An arginine on a β-strand stands out at this site on a bacterial ParE-like toxin domain-containing protein, with more basic residues close by and a partly hydrophobic helix alongside. The binder is a 93-residue minibinder. All structures and binding effects described here are predictions, not experimental findings.

Target sequence: MKIARTRSFKKEYEKLEVMMRDAVDKKLILLLKNSRHPSLRFKKVKGHAGIWEISITMHYRLLLLIEDNCYTMLRIGTHDILNKI

Starting binder sequence: SKMVREYIKDVAKRLEKAKKKGEPVLVWDGLSDDPPDNASVVKTPEEALEFLEEMLEEAKKNGYKRFKSKEDYEKYKNNLKEAIKLAKEEIKQ

Here is the predicted structure of the unmutated complex.
């Protein structure tokens, strides 16, 4: 599995505090190592083919696209990011 | 360039810190203005160098189709070549 990011994700990620950036990185490493790990809380986003959600913390979510053997990081933020897609 | 030097210094610093903890580092290919950036999980400066070399070979193979312009594509390849040179210098220290 490859991993990539959009410009939107990069901008949102760079606005995060360093502790949250570290948390994101750890979850992305975990995603690549074991995509079935329960702490990811990996789930499909209704109405958006190929878009999935993982949990970073209790309040922070990451949206990604799964296509062509690649995880593309789309958005990172609070649970409200589902309303913005 | 200053941006490429800062990129390599950051990667080296993160790898040194992660080595003390026995942890891998997620390294982004942030050397292009044209998304998406790719990443790799690396444990060592040698693995980071290998990632950068793979990105340069992929850029040569694929050409400038995904880039906004040939100028952006050439800039990206030149950034990778410089990053590879600096990464090799970091390993030899």
């Amino acid at each position: 599995m490859k991993i990539a990011r959009t410009r939107s994700f990069k901008k949102e990620y760079e606005k995060l505090e360093v502790m949250m950036r570290d948390a994101v990185d750890k979850k992305l490493i975990l995603l690549l190592k074991n995509s079935r790990h329960p702490s990811l809380r990996f789930k499909k986003v209704k109405g958006h083919a190929g878009i999935w959600e993982i949990s970073i913390t209790m309040h922070y979510r990451l949206l990604l696209l799964i296509e062509d053997n690649c995880y593309t990081m789309l958005r990172i933020g609070t649970h409200d990011i589902l309303n913005k897609i | 360039s200053k941006m490429v030097r800062e990129y390599i210094k950051d990667v080296a610093k993160r790898l040194e810190k992660a080595k003390k903890k026995g942890e891998p580092v997620l390294v982004w290919d942030g050397l292009s203005d044209d998304p998406p950036d790719n990443a790799s999980v690396v444990k060592t400066p040698e693995e980071a160098l290998e990632f950068l070399e793979e990105m340069l070979e992929e850029a040569k193979k694929n050409g400038y189709k995904r880039f906004k312009s040939k100028e952006d594509y050439e800039k990206y390849k030149n950034n990778l070549k410089e990053a590879i040179k600096l990464a090799k210098e970091e390993i030899k220290q």

That arginine is the target's R5. At the start, binder D37 forms a salt bridge with it, and the backbones of binder D37 and A39 hydrogen-bond to target R5 and I3, pairing strand with strand. Edits always refer to binder residues.

What does K68R do in a binder loop? The mutant is about as likely to bind as the starting design, by the model. Lysine places a positive charge near the target's R7, and arginine does the same, so any repulsion presumably remains. K68 stays.

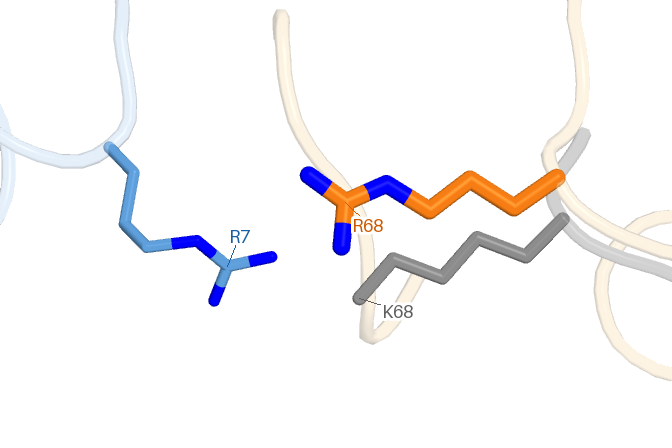
K68R beside target R7, with the old side chain gray, the new one orange and target residues blue, as in all the close-ups. Each close-up shows one of several predicted models, with close polar atoms joined by dashes; the discussion ignores those that don't recur across predictions.

How does L26V+P36N, in the first strand and a loop, fare? A much weaker binder is expected. L26 rested against target D25, L28 and I29, and P36 against A4, but the mutant cannot be placed reliably on the target. Valine has less reach and asparagine is more flexible than proline, so either could be responsible. Neither is kept.

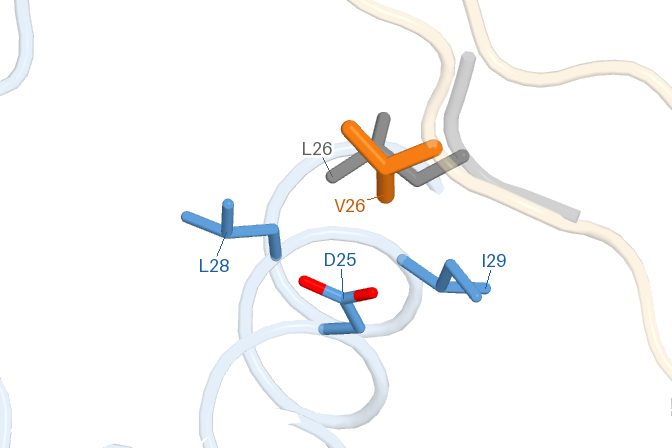
L26V with target D25, L28 and I29.

What follows from E58D in the second helix? By the model, the mutant is less likely to bind and is set aside. E58 only grazed target K2, and the shorter aspartate has no lasting contact, while binder G30 and S32 gain backbone hydrogen bonds to target K10. These contacts do not explain the decline, though aspartate generally suits helices less well.

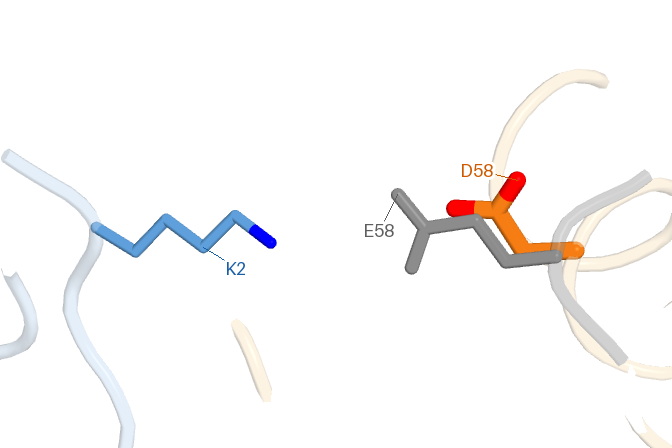
E58D with target K2.

What happens when two loop prolines change in P24Y+P36Y? Binding becomes far less likely, by the model. The prolines lay against target I29 and A4, and with tyrosines no dependable binding arrangement emerges. Bulky rings may crowd the interface, or the loops may lose their shape. Both prolines stay.

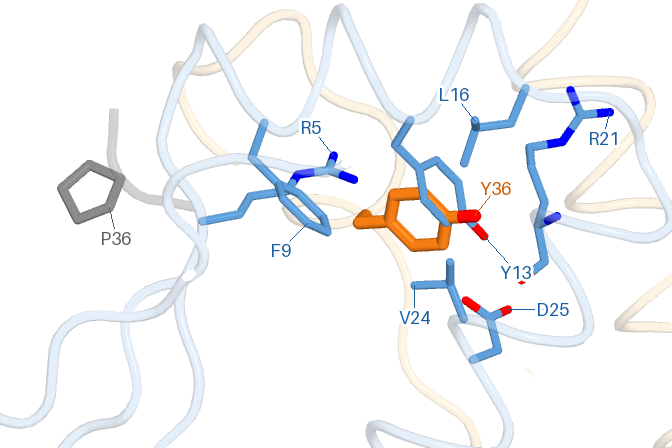
P36Y laid onto the earlier design's pose, with target residues including R5, F9 and Y13.

How does W28Q in the first strand compare? This mutant is expected to be a much weaker binder. Tryptophan covered target A4 and R5, whereas the glutamine version has no trustworthy position on the target. A smaller polar side chain probably cannot replace that broad aromatic surface, and W28 is retained.

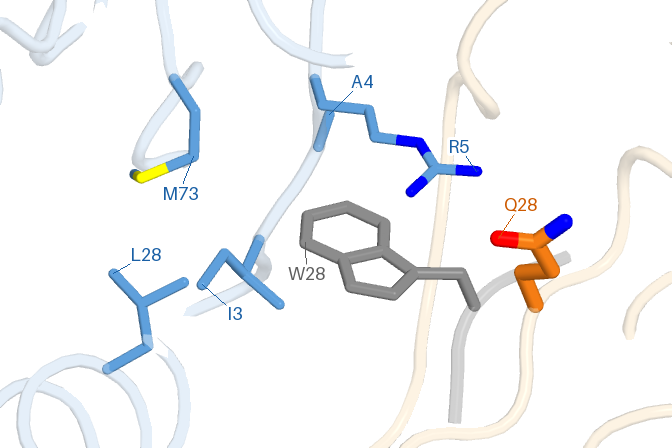
W28Q laid onto the earlier design's pose, with target I3, A4, R5, L28 and M73.

What about P36Q alone? The model rates it less likely to bind, so it is dropped. Glutamine sits against target A4 just as proline did. Since the contact survives, proline's value may lie in stiffening the loop that leads into the pairing strand.

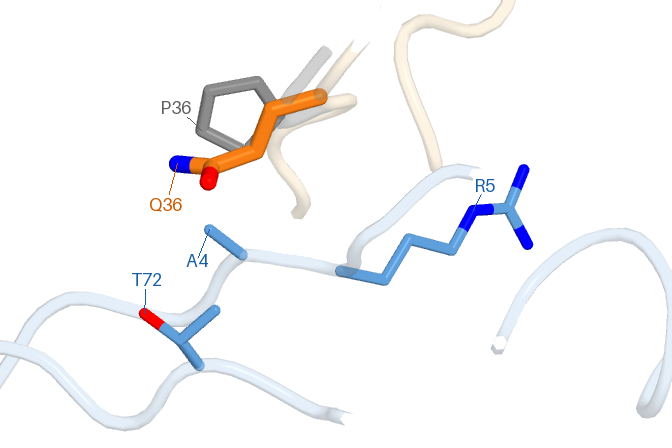
P36Q with target A4, R5 and T72.

What does N38H do in the second strand? A stronger binder is expected, and it becomes the best design so far. Asparagine only brushed target I3 and A4, while histidine settles against A4. Its ring plausibly covers that small nonpolar residue better, and the gain comes despite binder D33 losing its hydrogen bond to the backbone at target R7.

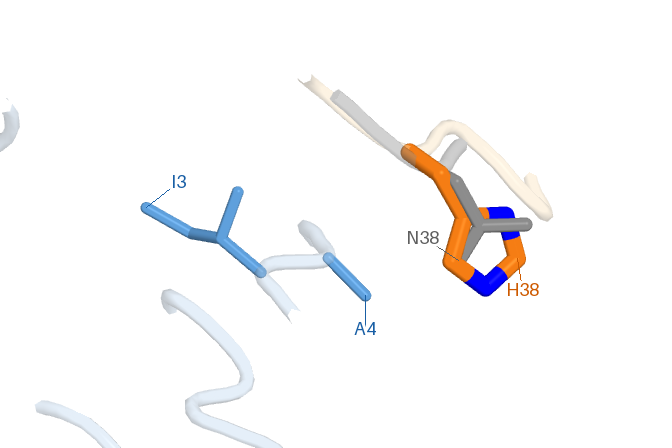
N38H with target I3 and A4.

How does D37E fare next door? The mutant is less likely to bind than the best design so far, by the model. Aspartate here already pairs its backbone with target R5, lies against it and forms salt bridges with R5 and K10. Glutamate keeps all this and adds close contact with K10, so the contacts leave the setback unexplained. The edit is not adopted.

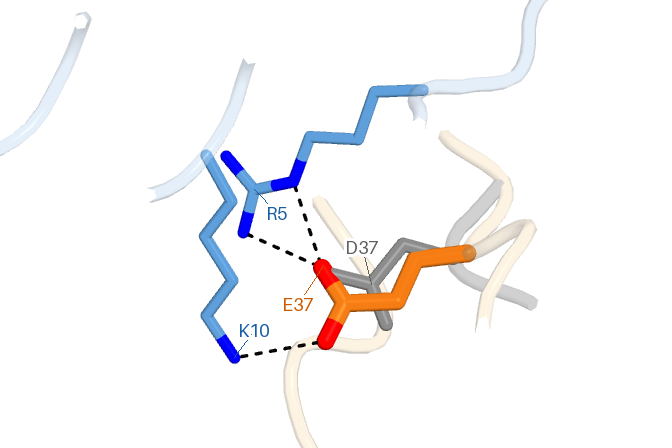
D37E with target R5 and K10.

What comes of revisiting the second strand with H38I? This mutant is expected to be a stronger binder and takes over as the best design so far. Isoleucine lies against target A4 as histidine did, and binder D33 regains its bond to R7. Being nonpolar and β-branched, isoleucine may suit both the alanine's methyl group and the strand conformation.

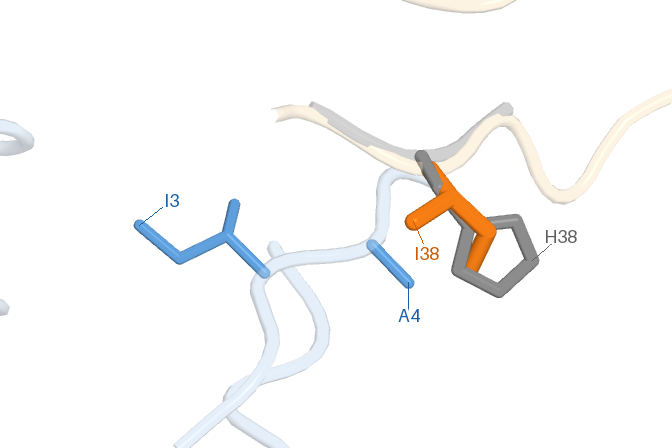
H38I with target I3 and A4.

What is the effect of L26F+D37W, one edit in each strand? By the model, the chance of binding falls sharply, and the pair is discarded. L26 met target D25, L28 and I29, and D37 held R5 and K10, but the mutant finds no reliable fit. Tryptophan removes the complementary charge and both rings add bulk, so the cause cannot be assigned to one edit.

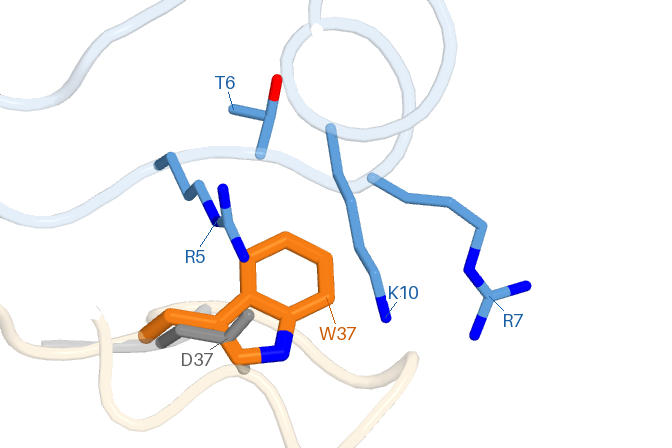
D37W with target R5, T6, R7 and K10.

How does R14H+D34N, in the first helix and a loop, turn out? It is expected to be a far weaker binder and is not kept. Binder R14, initially salt-bridged to target D25, by now only skims it, and histidine skims D22 instead. Binder D34 has a salt bridge with target R7, which neutral asparagine reduces to a faint touch. Lost charge pairing may contribute, but neither edit is tested alone.

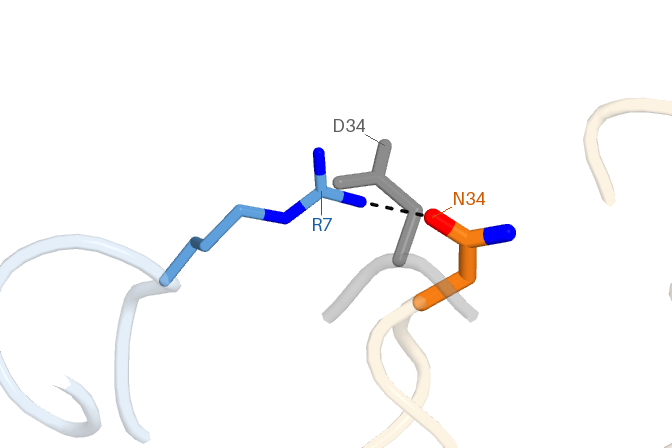
D34N with target R7.

What does D37E+A39G do in the second strand? The mutant is more likely to bind, by the model, and becomes the best design so far. E37 retains the backbone bond to target R5 and the salt bridges with R5 and K10, and again leans on K10. G39 keeps the backbone bond to I3 but gives up alanine's packing there.

Binder L26 also loses contact with target D25, I38 its packing on A4, and D34 its salt bridge with R7, which is evidently dispensable here. Glycine may let the strand adjust to the longer glutamate. That is only an inference, since A39G is never tried alone and the earlier D37E mutant had histidine at position 38.

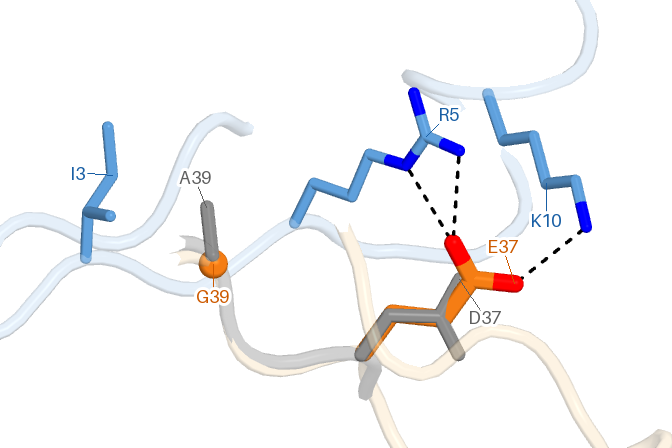
D37E+A39G with target I3, R5 and K10.

What happens with the loop edit P24L? A much weaker binder is expected, so P24 remains. Proline sat against target I29, and the leucine mutant has no convincing placement. Leucine is hydrophobic too, which suggests that proline's compact shape or backbone restraint matters, in keeping with the earlier mutant carrying tyrosine here.

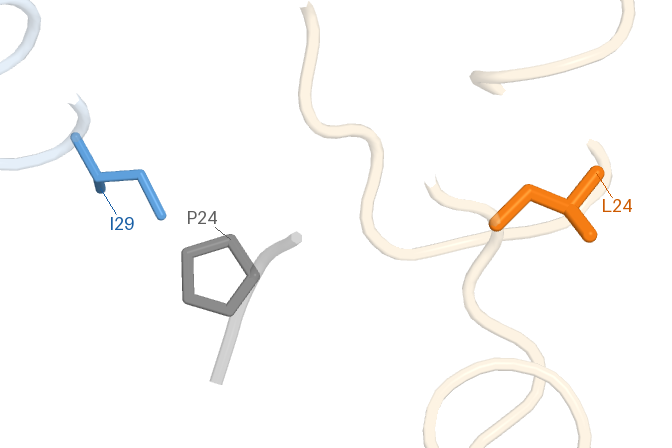
P24L laid onto the earlier design's pose, with target I29.

How does P36L+E37L fare where the loop enters the second strand? The model finds it far less likely to bind, and it is left behind. P36 by now only brushes target R5 and T6, and leucine does likewise while also grazing T72. L37 preserves the backbone bond to R5 and the packing on R5 and K10, but cannot form their salt bridges. Losing the charge is a plausible cause, though replacing the proline may also cost something.

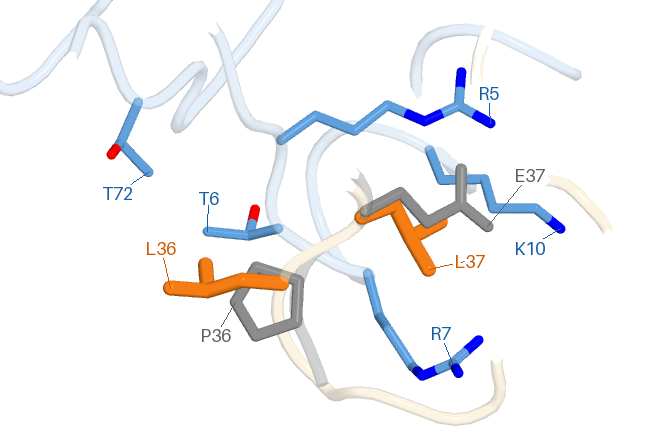
P36L+E37L with target R5, T6, R7, K10 and T72.

What does M3F+K13E change in the first helix? The mutant is expected to be about as strong a binder as the best design so far. Neither position contacts the target consistently, before or after, which probably explains why a new ring and a reversed charge matter so little. Neither is carried forward.

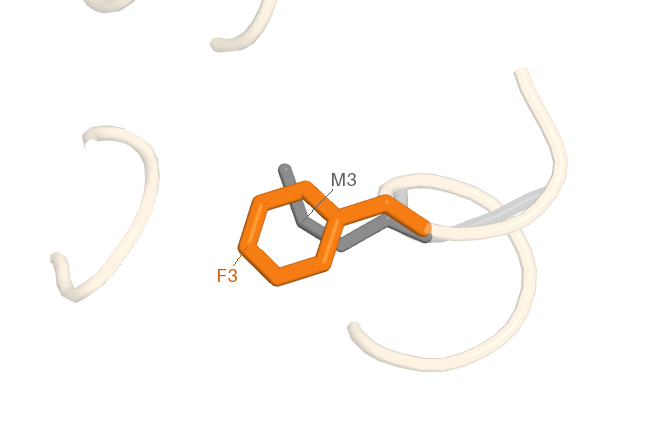
M3F, with no target residue close enough to be drawn.

What is the result of D33E in a binder loop? The likelihood of binding is essentially unchanged, by the model. Aspartate now only grazes target R7, while glutamate makes a hydrogen bond involving the backbone there. That bond seems to add little, and D33 stays.

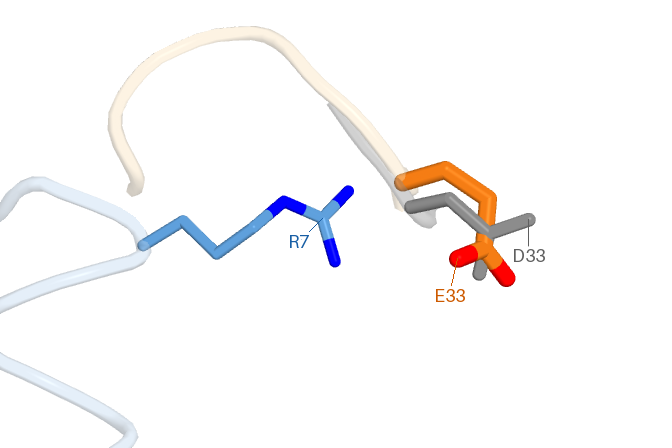
D33E with target R7.

The best design overall carries D37E+N38I+A39G and is expected to be a much stronger binder than the starting design.

Final binder sequence: SKMVREYIKDVAKRLEKAKKKGEPVLVWDGLSDDPPEIGSVVKTPEEALEFLEEMLEEAKKNGYKRFKSKEDYEKYKNNLKEAIKLAKEEIKQ

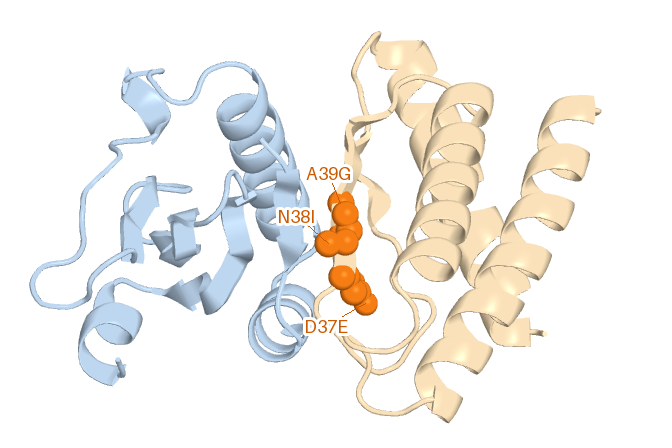
The final complex, with the target pale blue, the binder pale orange and side chains that differ from the start shown as orange spheres.

The predictions favor a binder strand that pairs with the target's I3 and R5 through the backbone at positions 39 and 37, with an acidic side chain at 37 bridging R5 and K10. Glutamate there comes out ahead only alongside I38 and G39. At 38, isoleucine is preferred to histidine and histidine to asparagine, even though its packing on A4 does not persist in the final design.

Around that strand, the model favors a large aromatic W28 over target I3, A4 and R5, and nonpolar P24, L26 and V41 against I29, with L26 also reaching L28. It disfavors replacing the prolines at 24 and 36, putting glutamine at 28 or shortening E58. Changing L26, neutralizing position 37 and altering R14 and D34 also look risky, though that evidence comes only from paired edits. An extra contact, by itself, is no assurance of better predicted binding.